# Reading a nanobody interface through its mutants

Target, the exodeoxyribonuclease 7 small subunit from Rhodobacter: MDDSDISGMTFEQAMAALEQVVNQLERGEVALDQSVRLSERGAKLKERCAMLLKEAEERVEKILLGEGGVPAGTVAVEGL

Starting nanobody, numbered sequentially along its chain: EVQLVESGGGLVQAGGSLRLSCVASGIKIGNNQMAWYRQPPGNERDWVATIYGGSLNYADSVKGRFTVSRDNAKNTLYLQMNSLEPEDTATYYCWDYVFGIWGQGTLVTVSS

The two are predicted to dock like this:
Amino acid sequence: MDDSDISGMTFEQAMAALEQVVNQLERGEVALDQSVRLSERGAKLKERCAMLLKEAEERVEKILLGEGGVPAGTVAVEGL
Amino acid sequence: EVQLVESGGGLVQAGGSLRLSCVASGIKIGNNQMAWYRQPPGNERDWVATIYGGSLNYADSVKGRFTVSRDNAKNTLYLQMNSLEPEDTATYYCWDYVFGIWGQGTLVTVSS
Repeated sequence: MDDSDISGMTFEQAMAALEQVVNQLERGEVALDQSVRLSERGAKLKERCAMLLKEAEERVEKILLGEGGVPAGTVAVEGL
Repeated sequence: EVQLVESGGGLVQAGGSLRLSCVASGIKIGNNQMAWYRQPPGNERDWVATIYGGSLNYADSVKGRFTVSRDNAKNTLYLQMNSLEPEDTATYYCWDYVFGIWGQGTLVTVSS
């Protein structure tokens, strides 16, 4: 199938799916062509997780600095 | 070759029950994060329920009426639907988050 569903995942969904992708690959029970497909999906899930963390950091930064976002002394804090 | 195939849909009166099956082939579903979605006629797909490990989550509209289970020996995910309402009319799809695949769907029609 395609990976268009990933853009709608929450962080928890993407992390859970990524962990299970890794588990499926580690067990060695997946055929070679499916292993390539699954590895590609894992990379996209990892990117989704990274993007969501970045967005959370940017939202926190805007709260601390307001509009304009000049990072002078910026500190990431818990936000979302 | 990798497929999810739903079955068990049909016409049922309000208050009735149906059990949907989603049989996987070409993969082992194991404890994969999986879900049921539904698409009412002319609308987008709506999330119904998710199973991950031992955790089950349900949309508010179906809590207490729908139950997800799975049978790994049969490589099958189930959706037990009780106390059906006309608003439950939709094509029901199963989804595997790990492999990123949908089934073909099975139509459920609930008459008043």

The site is mostly helical. The binder's CDR1 hydrogen-bonds to target Gln13, Gln20 and Gln24, while CDR2 rests on Ala16 and Gln20. CDR3 covers a patch including target Met9, Val21 and Leu38, and its backbone hydrogen-bonds to Arg37 and Arg41.

All structures and outcomes here are computed, with no assay behind them. Each mutant is made from, and compared with, the best design so far: the incumbent.

## 1. V98I

Problem: In CDR3, binder Val98 packs against target Gln20 and Val21, and its backbone bonds to Arg41. Is predicted binding gained or reduced with V98I?

Solution: Reduced. No reliable pose emerges, perhaps because the extra carbon crowds a snug spot.

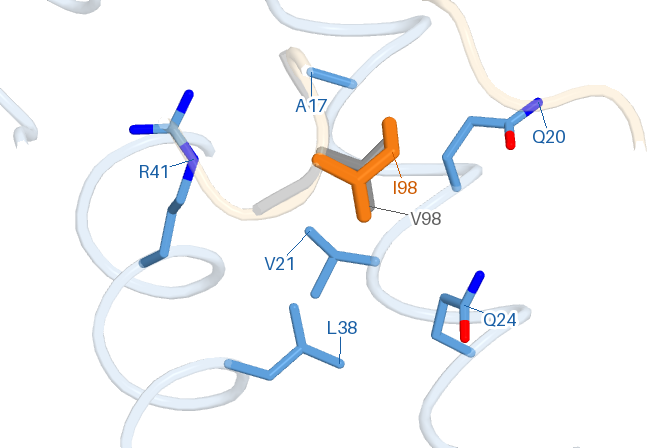
V98I near target Gln20, Val21 and Arg41, with the old side chain gray, the new one orange and target residues blue. Dashes in these pictures mark polar contacts in a single prediction; the discussion ignores those that don't recur across predictions.

## 2. Y52N

Problem: In CDR2, binder Tyr52 lies against target Ala16 and Gln20. After Y52N, is the binder predicted to bind more or less avidly?

Solution: More avidly, it seems. Asn52 hydrogen-bonds to target Gln20, and binder Gln33 gains packing against target Gln13. Pairing two amides may suit this spot better than a bulky ring does. This mutant becomes the incumbent.

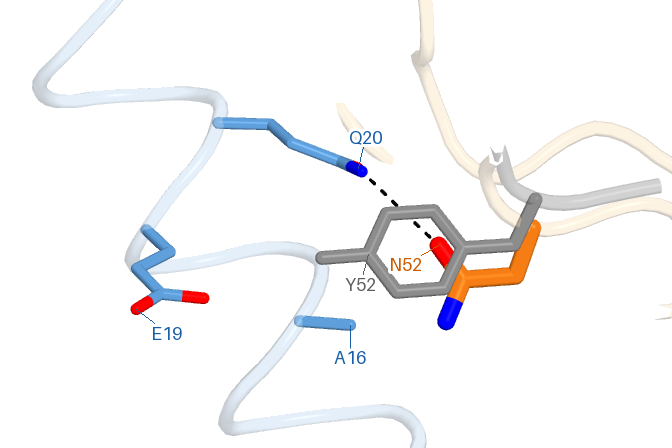
Y52N near target Ala16, Glu19 and Gln20.

## 3. Y97N

Problem: In CDR3, binder Tyr97 packs against target Met9, and its backbone bonds to Arg41. What happens to predicted binding in the Y97N mutant?

Solution: It likely goes down. Asn97 adds a hydrogen bond to target Arg41 but leaves Met9, and binder Gln33 loses its hold on target Gln13. The new bond apparently cannot repay those losses.

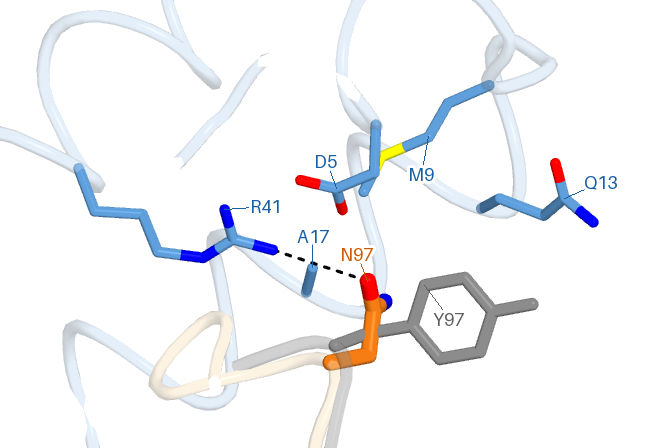
Y97N near target Met9, Gln13 and Arg41.

## 4. N52L

Problem: Binder Asn52 hydrogen-bonds to target Gln20. Does N52L give better predicted affinity than the incumbent has?

Solution: No, far poorer, with no dependable pose. Leucine may fail because it offers neither asparagine's hydrogen bond nor tyrosine's flat packing face.

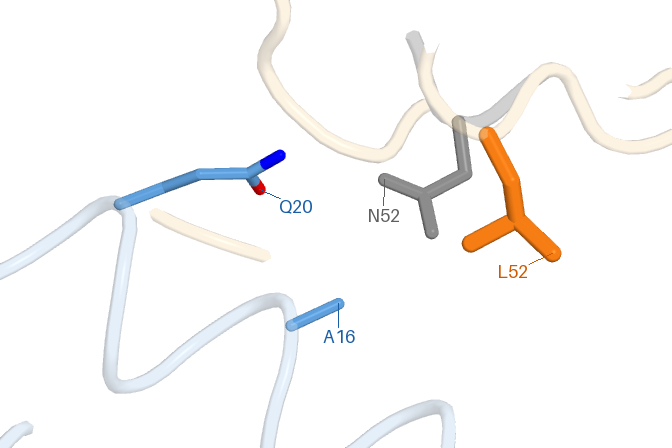
N52L overlaid on the incumbent's pose, near target Ala16 and Gln20.

## 5. V98I with Asn52

Problem: Binder Val98 still contacts target Gln20, Val21 and Arg41. Assess whether V98I damages predicted binding now that Asn52 is present.

Solution: It does; binding suffers badly, and the pose is again uncertain. The CDR2 change does not appear to make isoleucine easier to accommodate.

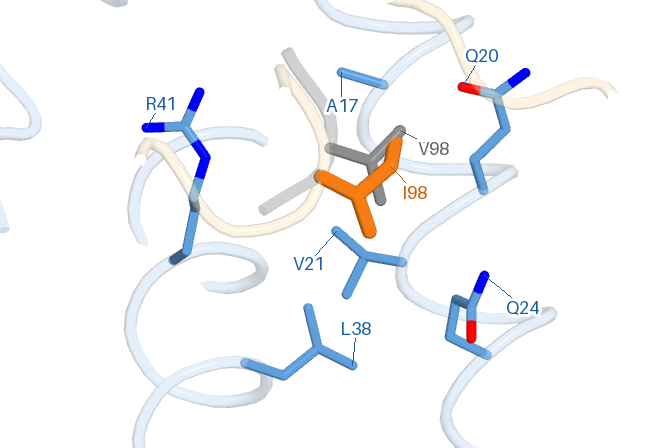
V98I near target Ala17, Gln20 and Val21.

## 6. G100L

Problem: In CDR3, binder Gly100 only grazes target Met1, Arg37 and Arg41. Is predicted binding gained or reduced with G100L?

Solution: Sharply reduced, with no convincing pose. The loop may need glycine's small size or backbone freedom.

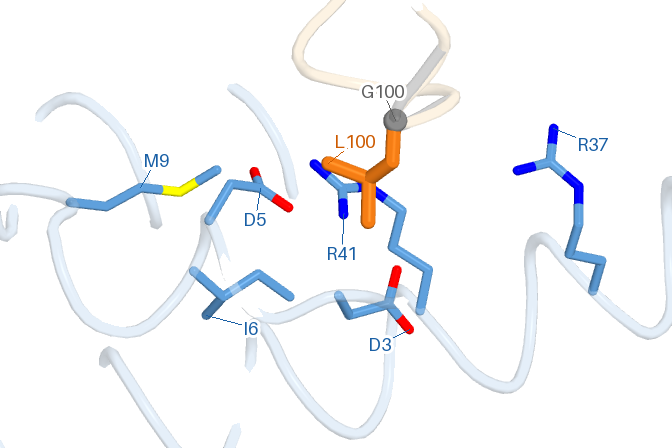
G100L overlaid on the incumbent's pose, near target Asp5, Arg37 and Arg41.

## 7. V98L

Problem: Binder Val98 sits against target Gln20 and Val21. After V98L, should the binder bind more or less avidly?

Solution: Much less avidly, the prediction suggests, and no clear pose forms. Leucine is hydrophobic too, so size or shape is the likelier trouble.

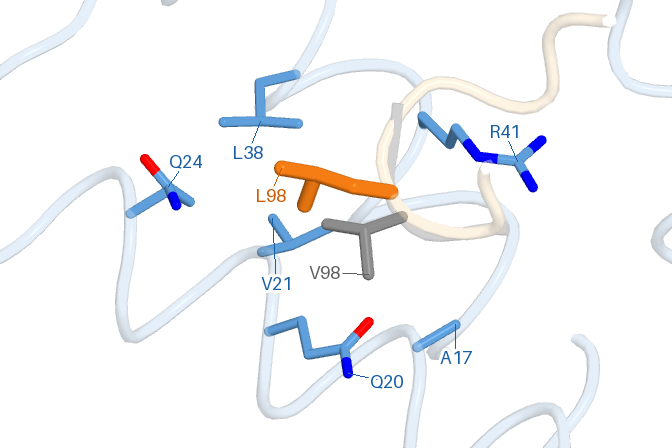
V98L near target Gln20, Val21 and Leu38.

## 8. Y97E

Problem: Binder Tyr97 touches target Met9 and Arg41. What happens to modelled binding with Y97E?

Solution: It likely drops steeply, leaving no trustworthy pose. Glutamate could in principle pair with target Arg41, but probably covers the nonpolar Met9 poorly.

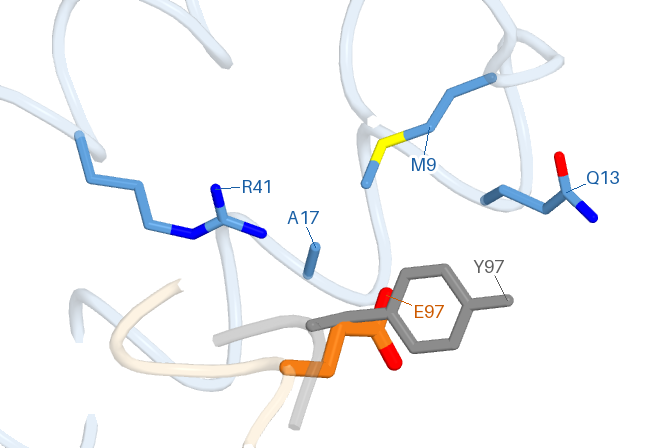
Y97E near target Met9, Ala17 and Arg41.

## 9. W95H, V98I and F99W

Problem: In CDR3, binder Trp95 packs against target Asp5, Val98 against Gln20 and Val21, and Phe99 against Gln24 and Leu38. Do W95H, V98I and F99W together give better predicted affinity?

Solution: No, about equal affinity, so the incumbent stays. His95 adds a hydrogen bond to target Asp5, Ile98 reaches Ala17, and Trp99 spreads over Val30, Gln34, Arg37 and Leu38. Binder Val2, Lys28 and Ile101 lose contacts, possibly cancelling the gains. Isoleucine can evidently fit in this company.

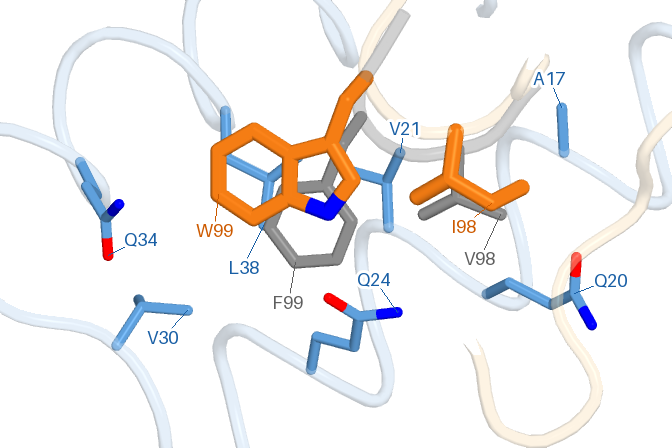
F99W and V98I near target Val21, Val30, Gln34 and Leu38.

## 10. Y97R

Problem: Binder Tyr97 rests on target Met9, its backbone bonded to Arg41. Assess whether Y97R damages predicted binding.

Solution: It does; binding suffers. Arg97 keeps both contacts and reaches target Gln13 and Ala17, while binder Gln33 stops packing against target Gln13. A positive charge near target Arg41 may outweigh the extra reach.

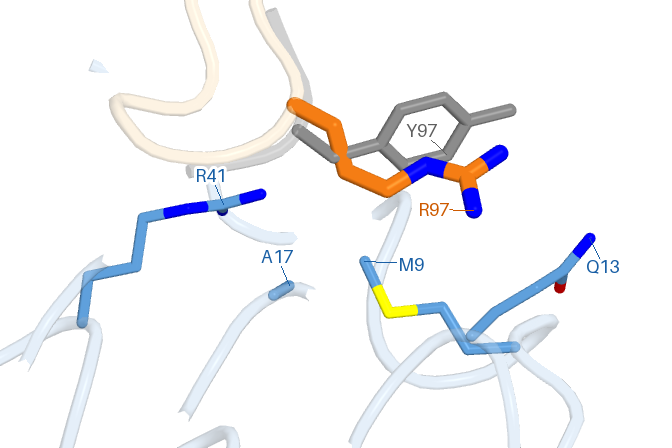
Y97R near target Met9, Gln13, Ala17 and Arg41.

## 11. K28T, W95H and F99W

Problem: In CDR1, binder Lys28 bonds through its backbone to target Gln24. Binder Trp95 touches target Asp5, and Phe99 touches Gln24, Arg37 and Leu38. Is predicted binding gained or reduced with K28T, W95H and F99W?

Solution: Gained, making this the incumbent. His95 hydrogen-bonds to target Asp5, while Trp99 bonds to Gln24 and covers Val30, Gln34 and Leu38. Thr28 has no lasting contact, and binder Val2 leaves target Gln34. Better polar pairing and broader packing plausibly help, but no single mutation can take the credit.

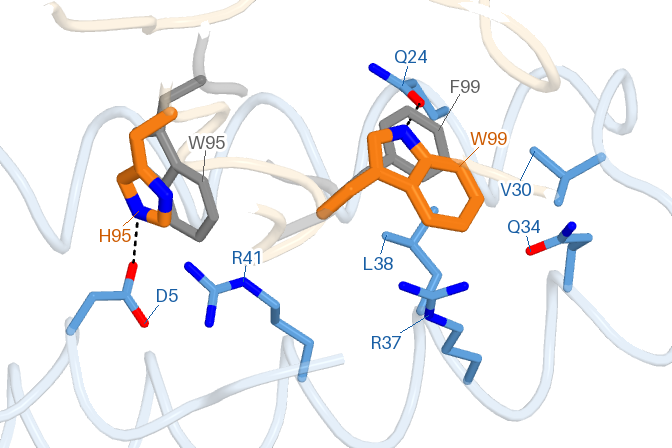
F99W and W95H near target Asp5, Gln24, Val30 and Leu38.

## 12. N31G, Y97L and G100F

Problem: The backbones of binder Asn31 (CDR1) and Gly100 bond to target Gln20 and Asp2 respectively, and Tyr97 covers Met9. After N31G, Y97L and G100F, should the binder bind more or less avidly?

Solution: Far less avidly, by prediction, with no credible pose. Bulk at position 100 is a suspect, given G100L, though any of the three could contribute.

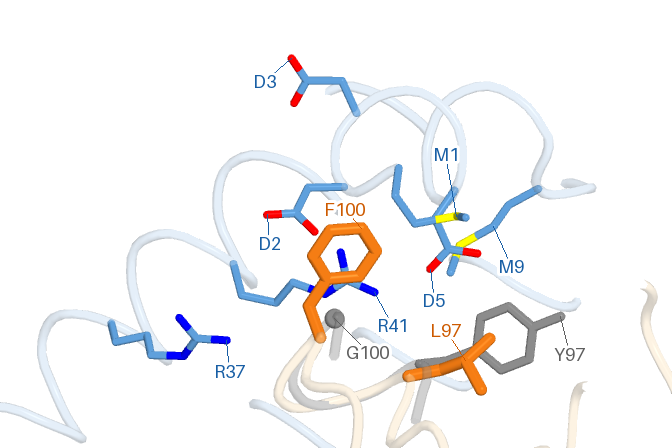
G100F and Y97L near target Asp2, Met9 and Arg41.

## 13. Y97M, V98I and W99F

Problem: Binder Tyr97 contacts target Met9, Val98 contacts Gln20 and Val21, and Trp99 contacts Gln24, Val30, Gln34 and Leu38. What happens to predicted binding with Y97M, V98I and W99F?

Solution: It likely falls a long way. Met97 adds target Gln13 and Ile98 adds Ala17, but Phe99 loses Gln34 and the Gln24 hydrogen bond. These modest shifts do not explain so large a drop.

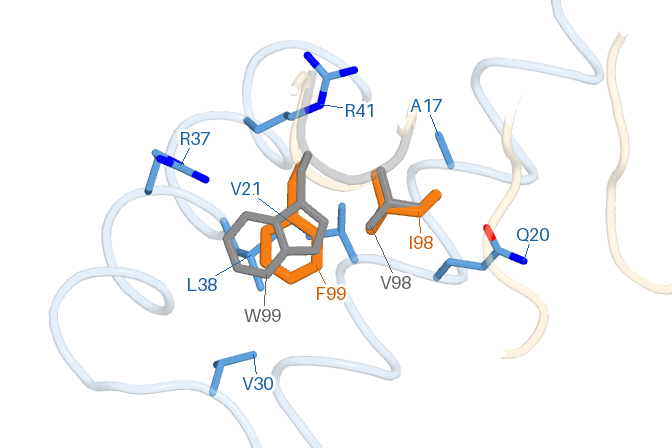
W99F and V98I near target Ala17, Val21, Val30 and Leu38.

## 14. Y97D

Problem: Binder Tyr97 meets target Met9 and Arg41. Does Y97D give better predicted affinity than the incumbent has?

Solution: No, poorer affinity. Asp97 keeps both contacts but sits near target Asp5, which probably repels it. Binder Trp102 gains packing against target Asp5, while Trp99 slips off Val30.

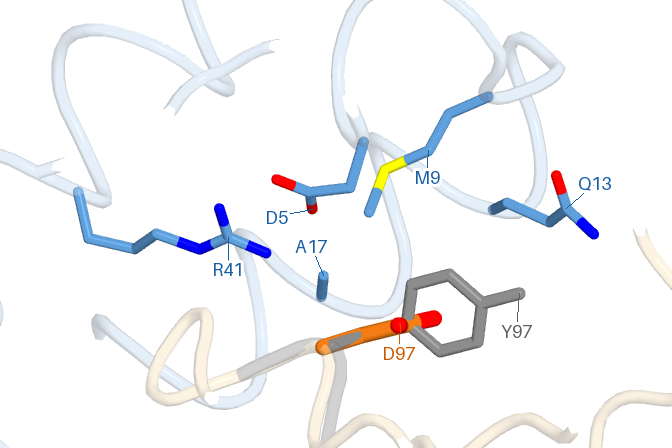
Y97D near target Asp5, Met9 and Arg41.

## 15. N32V, Q33L and Y97R

Problem: In CDR1, binder Asn32 hydrogen-bonds to target Gln24, and Gln33 to Gln13 and Gln20; Tyr97 covers target Met9. Assess whether N32V, Q33L and Y97R damage predicted binding.

Solution: They do, severely, and no firm pose remains. Removing two hydrogen-bonding amides probably compounds the harm seen earlier with Y97R alone.

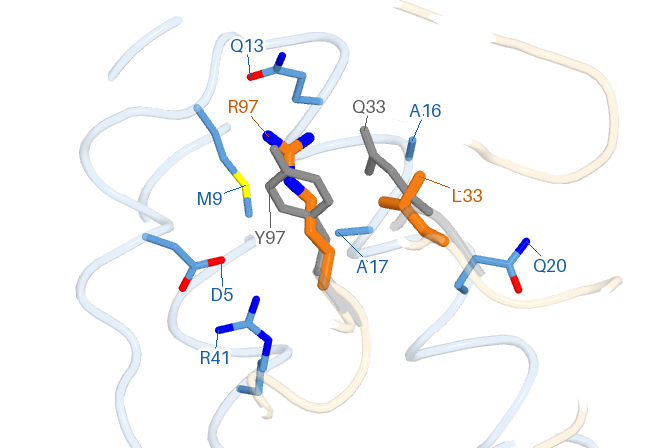
Y97R and Q33L near target Met9, Gln13 and Gln20.

## 16. N52L, V98R and I101L

Problem: Binder Asn52 bonds to target Gln20, Val98 packs against Gln20 and Val21, and CDR3's Ile101 brushes Arg37. Is predicted binding gained or reduced with N52L, V98R and I101L?

Solution: Greatly reduced, and the binder docks differently. Leu52 lands on target Met9 and Gln13, and Leu101 holds no contact. Arg98 touches target Gln24 and forms a salt bridge with Glu29, but lies near the like-charged Arg27. Arginine may not fit valine's place, though N52L was already damaging alone.

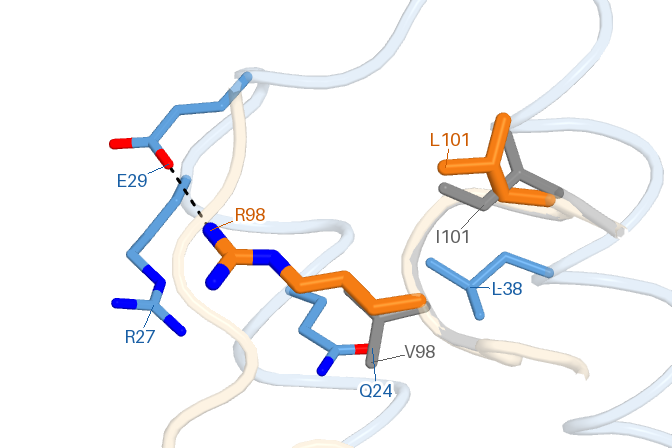
V98R and I101L near target Gln24, Arg27 and Glu29, with the incumbent overlaid on the mutant's pose.

## 17. Y97F

Problem: Binder Tyr97 packs against target Met9, with a backbone bond to Arg41. After Y97F, is the binder predicted to bind more or less avidly?

Solution: More avidly, it seems. Phe97 keeps both contacts and also packs against target Gln13. Dropping the hydroxyl may let the ring settle closer without burying a polar group. This mutant becomes the incumbent.

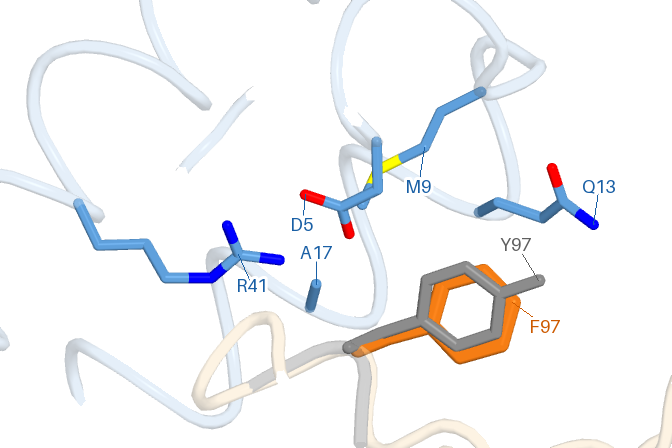
Y97F near target Met9, Gln13 and Arg41.

## What the target wants

The best design carries K28T, Y52N, W95H, Y97F and F99W: EVQLVESGGGLVQAGGSLRLSCVASGITIGNNQMAWYRQPPGNERDWVATINGGSLNYADSVKGRFTVSRDNAKNTLYLQMNSLEPEDTATYYCHDFVWGIWGQGTLVTVSS

Its predicted binding is far better than the starting design's, although the modelled interface is only moderately certain.

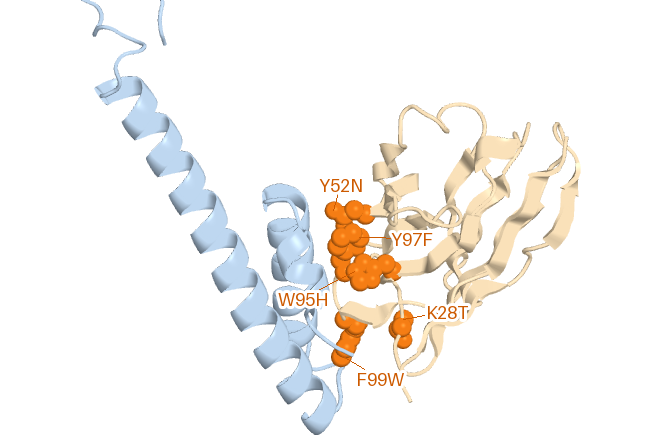
The final complex, with the target pale blue, the binder pale orange and side chains changed from the start as orange spheres.

The predictions favor amides at binder positions 32, 33 and 52, hydrogen-bonded to the target's glutamine-rich helix. In CDR3, they favor phenylalanine at 97 over target Met9 and Gln13, and compact valine at 98 against Gln20 and Val21, both with backbone bonds to Arg41. Histidine at 95, facing target Asp5, and tryptophan at 99, covering Val30, Gln34 and Leu38, belong to the best design but were never tested singly.

The predictions disfavor leucine at 52, charged or small polar residues at 97, enlarging Val98 on its own, and bulk in place of Gly100.